Fitting a nanobody to a P-II nitrogen regulator

A surface that mixes hydrophobic side chains, charged groups and exposed backbone poses a chemical problem: a binder must cover the greasy parts without leaving polar groups buried and unpaired. Here that surface belongs to a P-II family nitrogen regulator from Psychromonas, and the binder is a nanobody. Every structure is computed, and every outcome is a prediction from a modelled interface rather than a measurement.

Target sequence: MSLKKVTAIFDELRLSNVEDTLRKHSIIGYTIHKTEGRGAYVDTYNKNKLSPHIQMDIYTSDKYAAKVAKIIINAAYTNTEDEGLVSITSVDELFWIHTKHAVQEDEFKIIEPENN

Starting nanobody: QVQLVESGGGLVQAGGSLRLSCAASGSISSIYQMGWYRQAPGKERELVAAIRSDGTITYYADSVKGRFTISRDNAKNTVYLQMNSLKPEDTAVYYCAAALAYIAGLYWGQGTQVTVSS

The predicted pose of the binder on its target:
Amino acid sequence: MSLKKVTAIFDELRLSNVEDTLRKHSIIGYTIHKTEGRGAYVDTYNKNKLSPHIQMDIYTSDKYAAKVAKIIINAAYTNTEDEGLVSITSVDELFWIHTKHAVQEDEFKIIEPENN
Amino acid sequence: QVQLVESGGGLVQAGGSLRLSCAASGSISSIYQMGWYRQAPGKERELVAAIRSDGTITYYADSVKGRFTISRDNAKNTVYLQMNSLKPEDTAVYYCAAALAYIAGLYWGQGTQVTVSS
Repeated sequence: MSLKKVTAIFDELRLSNVEDTLRKHSIIGYTIHKTEGRGAYVDTYNKNKLSPHIQMDIYTSDKYAAKVAKIIINAAYTNTEDEGLVSITSVDELFWIHTKHAVQEDEFKIIEPENN
Repeated sequence: QVQLVESGGGLVQAGGSLRLSCAASGSISSIYQMGWYRQAPGKERELVAAIRSDGTITYYADSVKGRFTISRDNAKNTVYLQMNSLKPEDTAVYYCAAALAYIAGLYWGQGTQVTVSS
């Protein structure tokens, strides 16, 4: 089993749509935090101002990581230069703190809606 | 791992009520949220209701609001779906699901049939 982390950075205004779309794909387990970032275009009134963004981290297996990333990209897409980034990185080991045991492969299941 | 066992399905006339139960066992400490999905013949599986481990209700489908109530008994690790004012369109296999914290993962029960006759 190869472990992956999908990290997405996008405008906070897209969060509800991203979360709704993830829920439709039965993806509930993730973490988020608020960040400030500089988007694609500059605030003409205050060049030093950062804008609110979300960083979302989703741990999964190599089997699902590309699909998870595609779901987020499509849900966060606005057809503008002011959108964000999604990356997939390898995770060497992943453990549950409570049990002190490694996360098992069968814990990474995603139900896909039928695409018709 | 986690096992989910549903019960309470059956045949009922329109306007009637059923209560579904889902008991969770195994490595349940990582469960963040439990809920009910349903799948009618020829349709996609859809989320009906969801409740967090702390008892916070996080979701009802628009088609069931005011008729269905999700609840949880933490002592028994059991989640309930009280279904009132049932309609023929509620006919489906109802699946219990448990979502894990922090990772993209979901456990499923075997499903229980609910049939609502007109």

Numbering runs sequentially along each chain, with no antibody scheme. In the starting model, CDR3 lies across the target's Ser26, Ile28, Trp96, Glu107 and Phe108, and its backbone hydrogen-bonds to that of target Gly29 and Tyr59. CDR1 also meets Trp96, while the framework reaches target Arg23, Asp106 and Ile111. Every swap is made in the nanobody, and each variant is built on and compared with the best design so far, called the reference.

1. Leucine goes in place of Ala99, a CDR3 residue resting against target Ile28. The swap is predicted to be beneficial, and the variant becomes the reference. Leu99 keeps Ile28 and adds target Ser26, while the nanobody's Ala104 gains a backbone hydrogen bond to target Lys109. The longer side chain probably fills space that a methyl group leaves empty.

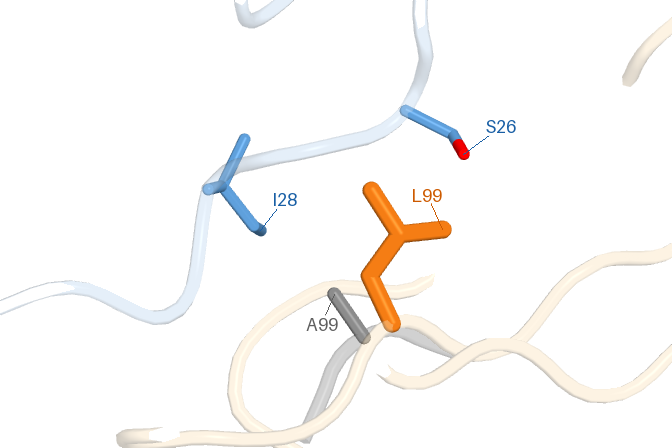
Leucine (orange) in place of Ala99 (gray), with target Ser26 and Ile28 in blue. Here and below, any dashes link polar atoms that lie close in one sampled model; some don't hold up in repeat predictions, and the text doesn't count them.

2. This variant has tryptophan in place of Tyr59, which grazes target Arg23 from CDR2, and leucine in place of Tyr102, which lies on target Trp96. Predicted binding is greatly reduced, and the reference stands. The model finds no reliable placement for the nanobody, so contacts cannot explain the loss, and neither swap can be blamed alone.

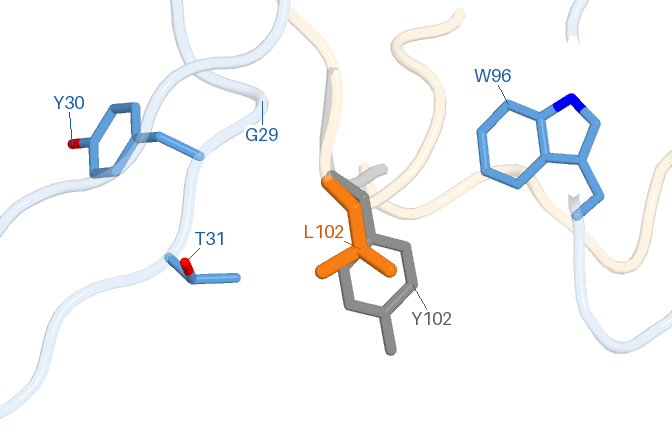
Leucine in place of Tyr102, with target Gly29, Tyr30, Thr31 and Trp96.

3. Asparagine in place of Ser30 accompanies phenylalanine in place of Leu106. The serine contacts target Trp96, and the leucine target Lys109. Predicted binding is improved, and both swaps are kept. Asn30 retains Trp96 and hydrogen-bonds to target His98, while Phe106 spreads over target Ser26, Lys109, Ile110 and Ile111. The new bond, the ring's broader coverage or both could account for the gain.

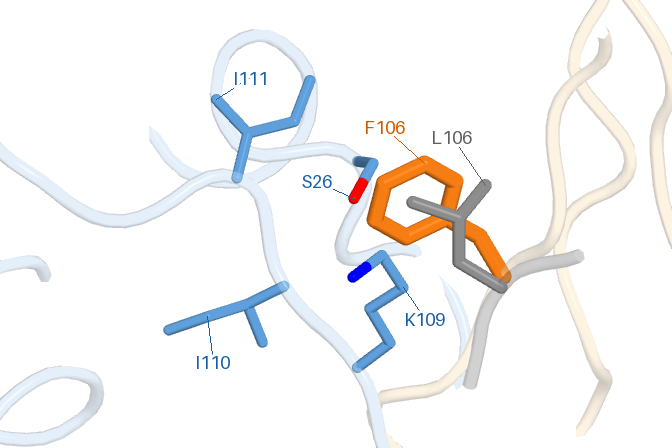
Phenylalanine in place of Leu106, with target Ser26, Lys109, Ile110 and Ile111.

4. Glycine goes in place of Ile103, whose side chain sits among target Tyr59, Trp96, Glu107 and Phe108 and whose backbone pairs with target Gly29. This is predicted to be strongly deleterious and is dropped. No dependable complex emerges. Removing the side chain probably empties a largely aromatic pocket and loosens the loop that presents the backbone bond.

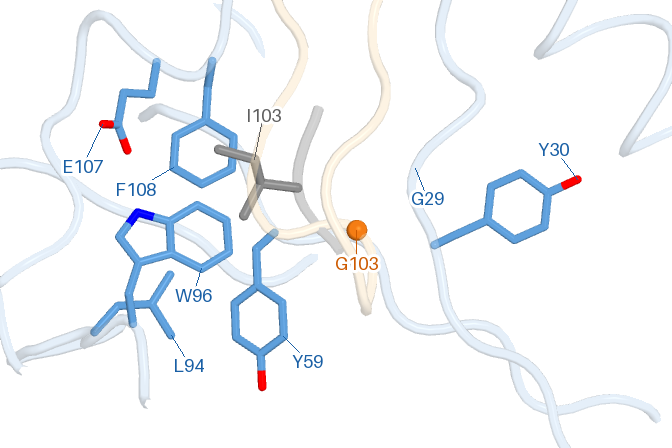
Glycine in place of Ile103, with target residues including Gly29, Tyr59, Trp96 and Phe108.

5. Isoleucine is tried in place of Phe106, the ring covering target Ser26 and Lys109 through Ile111. Predicted binding is reduced, so phenylalanine stays. Ile106 only brushes those residues. Hydrophobicity alone seems insufficient here, since a short side chain that branches near the backbone may lack the reach to settle on this patch.

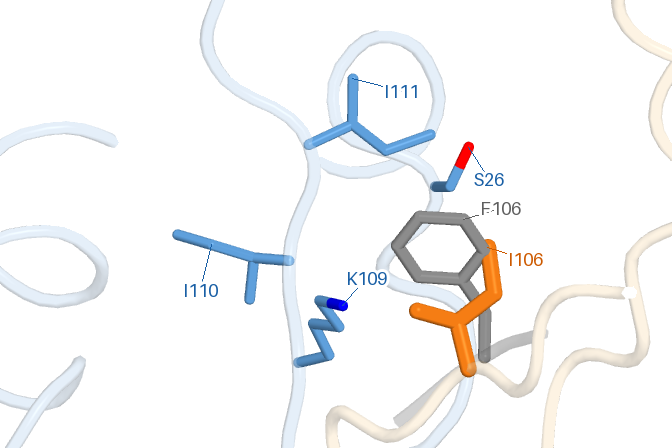
Isoleucine in place of Phe106, beside target Ser26, Lys109, Ile110 and Ile111.

6. Tryptophan in place of Tyr59 comes with tyrosine in place of Leu100; the old residues lean on target Arg23 and Glu107, respectively. The pair is predicted to be neutral and is not carried forward. Trp59 keeps Arg23, and Tyr100 hydrogen-bonds to Glu107 and reaches target Trp96. The nanobody's Tyr102 loses Trp96, however, so one contact may simply be traded for another.

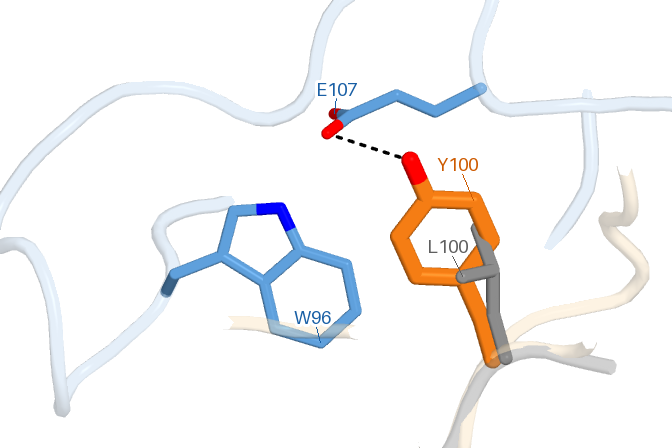
Tyrosine in place of Leu100, with target Trp96 and Glu107.

7. Histidine goes in place of Gly105, which lightly touches target Ser26, Glu107, Phe108 and Lys109. The swap is predicted to be severely damaging, and glycine stays. The nanobody cannot be positioned with confidence. A plausible inference is that the loop passes too close to the target for a side chain, or needs a backbone shape that glycine adopts most easily.

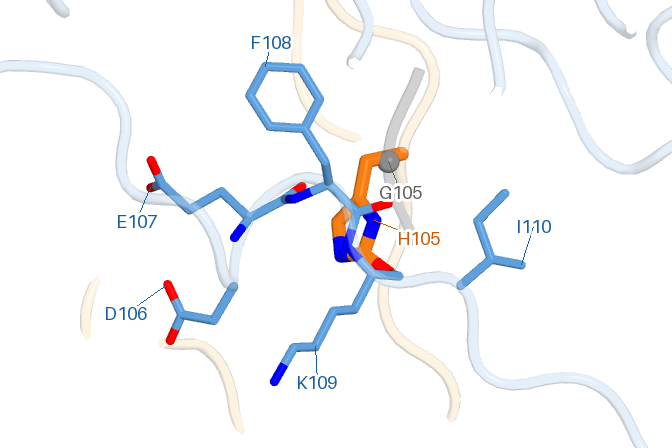
Histidine in place of Gly105, alongside target Asp106 through Ile110.

8. This variant carries histidine in place of Tyr59, which rests on target Arg23, and asparagine in place of Phe106, which covers target Ser26 and Lys109 through Ile111. Predicted binding is reduced, and neither swap is kept. His59 scarcely reaches Arg23, while Asn106 hydrogen-bonds to the backbone of Ser26 and Ile111. These bonds apparently fail to repay the packing lost at the two positions, perhaps because polar groups must first shed water.

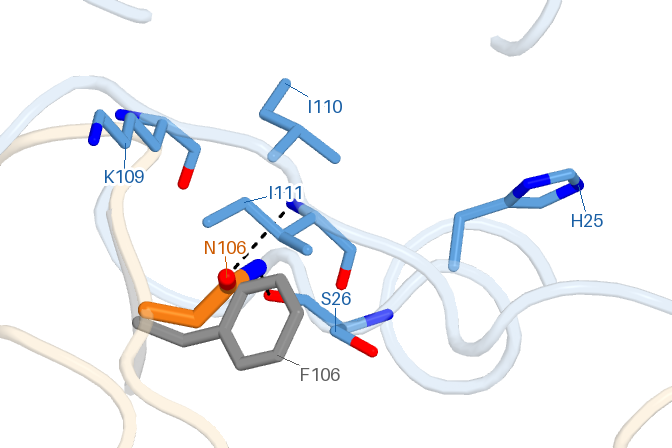
Asparagine in place of Phe106, with target His25, Ser26 and Lys109 through Ile111.

9. Alanine in place of Leu100 is paired with tyrosine in place of Phe106. The leucine contacts target Glu107, and the phenylalanine the patch around target Ser26 and Ile110. Together they are predicted to be strongly deleterious, leaving the reference as it is. With no trustworthy bound model, the cause could be the shortened side chain, the added hydroxyl or both.

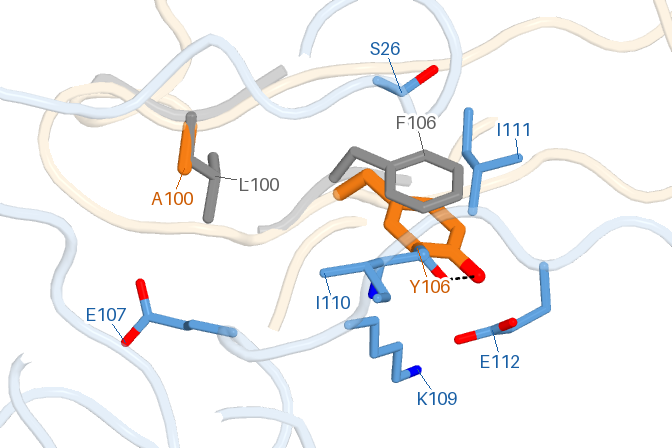
Tyrosine in place of Phe106 and alanine in place of Leu100, with target Ser26, Glu107 and Lys109 through Glu112.

10. Tryptophan goes in place of both Ser29, which skims target His98 and Thr99, and Tyr59, which lies against target Arg23. Predicted binding is greatly improved, and this becomes the reference. Trp29 covers target Trp96, His98 and Thr99, while the neighbouring Asn30 gives up Trp96. Trp59 spans target Asp20, Arg23 and Lys24. Broad indole rings suit both aromatic neighbours and the aliphatic stems of charged residues. Since Trp59 brings no gain in its earlier pairings, Trp29 may matter more, but no variant isolates it.

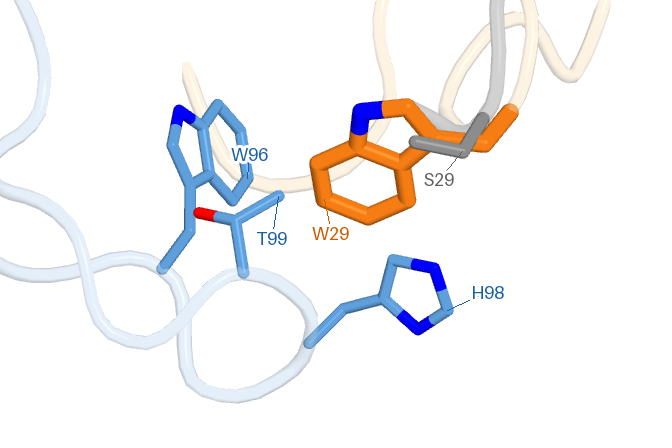
Tryptophan in place of Ser29, with target Trp96, His98 and Thr99.

11. Alanine in place of Leu100 and tyrosine in place of Phe106 return on the new reference. Leu100 now only grazes target Ile28, Gly29 and Glu107, while Phe106 holds its usual patch. Predicted binding is again sharply reduced, and the pair is discarded. No reliable complex is modelled, suggesting that the two tryptophans cannot compensate for this disturbance of CDR3.

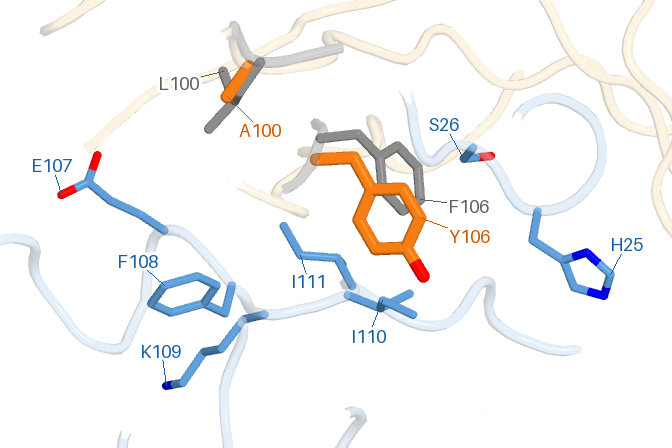
Tyrosine in place of Phe106 and alanine in place of Leu100, with target His25, Ser26 and Glu107 through Ile111.

12. Proline goes in place of Leu100, with its light contacts to target Ile28, Gly29 and Glu107, and tyrosine in place of Phe106, on target Ser26 and Lys109 through Ile111. The combination is predicted to be highly damaging and is set aside. Tyr106 keeps the same partners, but Pro100 loses Glu107, and the nanobody's Trp59 loses target Asp20. Proline restricts the backbone and lacks an amide hydrogen, which may distort the loop, though the tyrosine could share the blame.

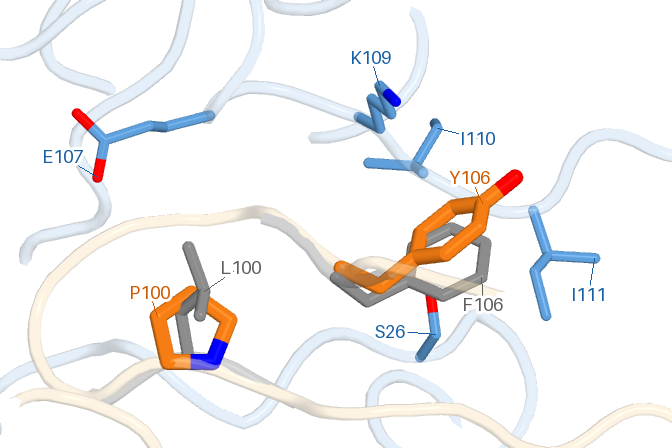
Tyrosine in place of Phe106 and proline in place of Leu100, with target Ser26, Glu107 and Lys109 through Ile111.

13. Valine in place of Thr58, which just reaches target Arg23, joins leucine in place of Tyr102, which sits on target Trp96. The pair is predicted to be advantageous and enters the reference. Both new residues repeat the old contacts, leaving the gain unexplained. Trp59 and Leu102, which fare so poorly together in variant 2, now coexist, so their effect appears to depend on the surrounding sequence.

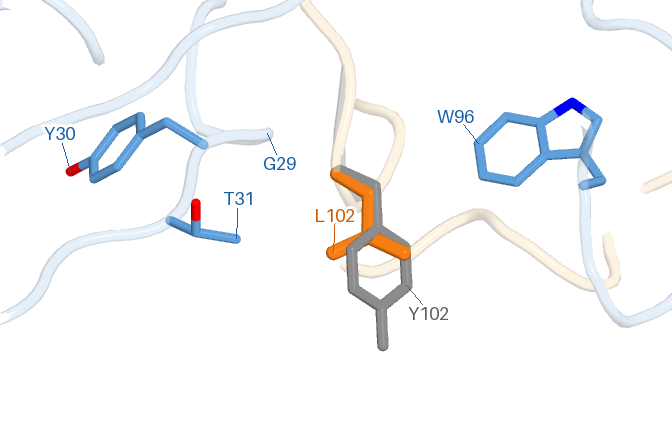
Leucine in place of Tyr102, near target Gly29, Tyr30, Thr31 and Trp96.

14. Aspartate goes in place of Tyr32, a CDR1 residue against target Ile28. Predicted binding is improved, and the swap is adopted. Asp32 still contacts Ile28; elsewhere, the nanobody's Gln33 gains a hydrogen bond to target Arg23 as Trp59 loses its packing there. Aspartate is no natural partner for isoleucine, so the benefit may be indirect, through that rearrangement.

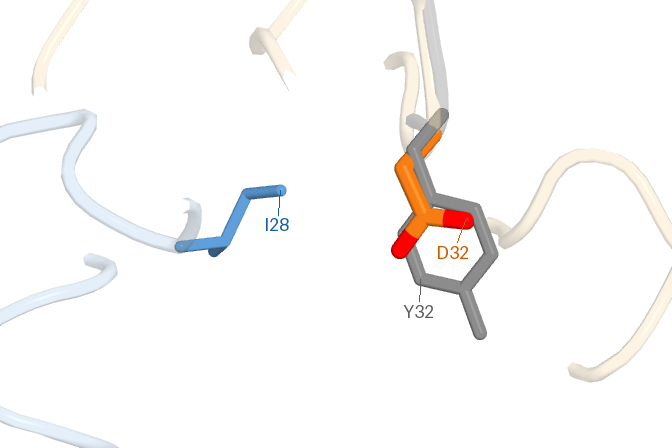
Aspartate in place of Tyr32, with target Ile28.

15. Arginine in place of Leu99 comes with serine in place of Gly105. The leucine lies on target Ser26 and Ile28, and the glycine skims target Ser26 and Glu107 through Lys109. This variant is predicted to be strongly deleterious and is not kept. It yields no convincing bound arrangement. Burying a charge beside Ile28 and crowding the glycine position are both plausible causes.

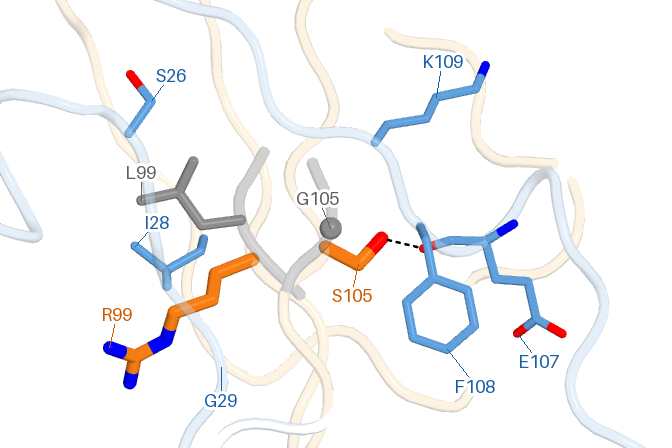
Serine in place of Gly105 and arginine in place of Leu99, with target Ser26, Ile28, Gly29 and Glu107 through Lys109.

16. Tyrosine in place of Phe106 is now the sole swap, at the patch formed by target Ser26 and Lys109 through Ile111. Predicted binding is reduced, and the reference holds. The ring keeps its partners, but the nanobody's Tyr37 loses a hydrogen bond to the Ser26 backbone. The added hydroxyl seems poorly accommodated. The larger losses in variants 9, 11 and 12 suggest a further cost from alanine or proline at position 100, although the backgrounds differ.

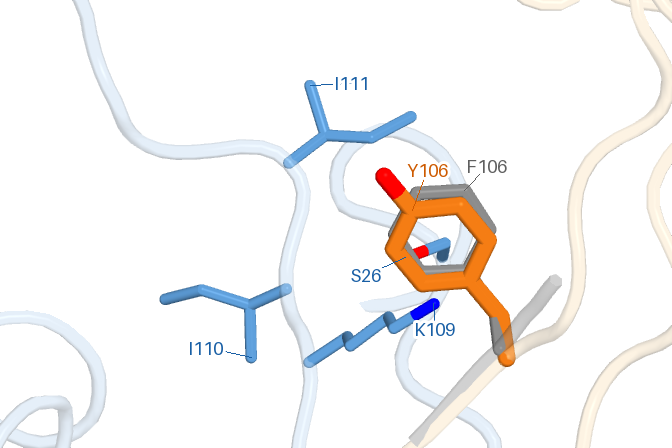
Tyrosine in place of Phe106, with target Ser26, Lys109, Ile110 and Ile111.

17. Methionine goes in place of Phe106, which contacts that same target patch. The swap is predicted to be tolerated, with no gain, so phenylalanine remains. Met106 holds target Ser26 and Lys109 but no longer presses on Ile110 or Ile111. A long, flexible, nonpolar chain may adapt to this surface better than branched isoleucine, without the polar tip of tyrosine.

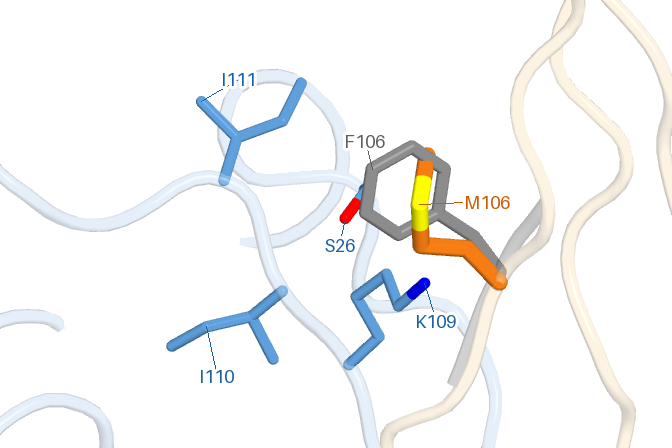
Methionine in place of Phe106, beside target Ser26, Lys109, Ile110 and Ile111.

18. Phenylalanine goes in place of Gly105, which makes only glancing contact with target Ser26 and Glu107 through Lys109. Predicted binding is greatly reduced, and glycine is retained. Phe105 meets target Thr60, Ser61 and Phe108, but the nanobody's Tyr37 and Glu44 lose target Ile111 and Glu114, respectively. The ring probably wedges the partners into a poorer fit, consistent with the losses in the other variants that replace this glycine.

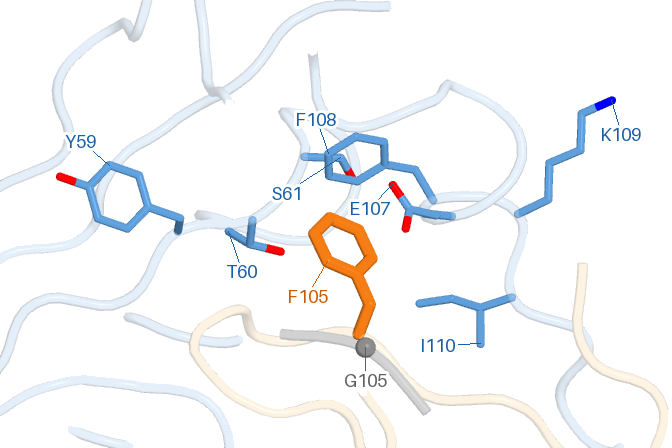
Phenylalanine in place of Gly105, with target Tyr59 through Ser61 and Glu107 through Ile110.

19. Glutamate goes in place of Val58, which in this reference rests against target Arg23. Predicted binding is essentially unchanged, and valine stays. Glu58 forms a salt bridge with Arg23, while the nanobody's Gln33 loses its hydrogen bond to the same arginine. The exchange, together with the cost of stripping water from the charges, may cancel any benefit.

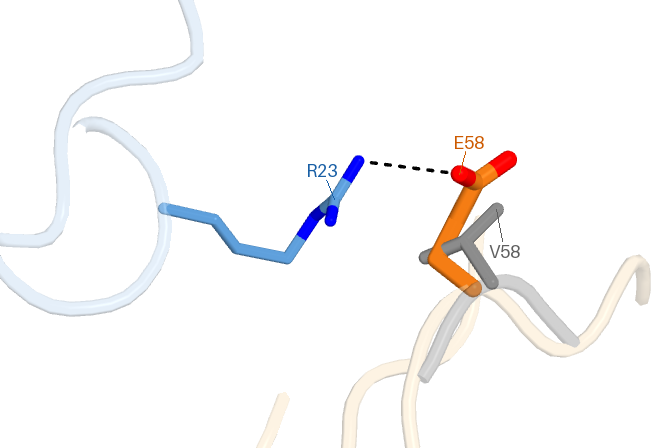
Glutamate in place of Val58, with target Arg23.

The best design overall is variant 14, which differs from the start by Trp29, Asn30, Asp32, Val58, Trp59, Leu99, Leu102 and Phe106. Its interface is modelled with confidence, and its predicted binding is greatly improved over that of the starting nanobody.

Final sequence: QVQLVESGGGLVQAGGSLRLSCAASGSIWNIDQMGWYRQAPGKERELVAAIRSDGTIVWYADSVKGRFTISRDNAKNTVYLQMNSLKPEDTAVYYCAALLALIAGFYWGQGTQVTVSS

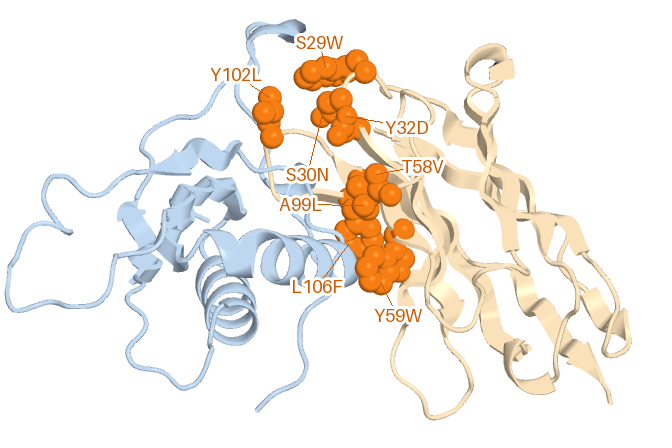
The final complex, with the target pale blue, the nanobody pale orange and the side chains that differ from the start as orange spheres.

The predictions favor a binder whose CDR3 combines backbone pairing with hydrophobic packing. Its Leu100 and Ile103 bond to the backbone of target Gly29, and its Ala104 to that of target Tyr59 and Lys109. Around these bonds, the favored side chains are leucine at 99 against target Ser26 and Ile28, isoleucine at 103 against target Trp96 and Phe108, and phenylalanine or methionine at 106, nonpolar and long enough to cover target Ser26 and Lys109. Position 105 is best left as glycine.

Outside CDR3, the predictions favor tryptophans at 29 and 59, adopted together, facing the target's Trp96, His98 and Thr99 on one side and its Asp20 and Lys24 on the other. They also prefer aspartate to tyrosine at 32, while the unaltered framework residues Tyr37, Leu47 and Trp108 support the interface around target Arg23 and Ile111. They argue against removing the side chain at 103, adding one at 105, or placing isoleucine or a polar group at 106. Alanine or proline at 100 and arginine at 99 are also suspect, though seen only in paired swaps. An extra hydrogen bond or salt bridge does not by itself ensure better predicted binding, so the nonpolar fit of CDR3 should come first.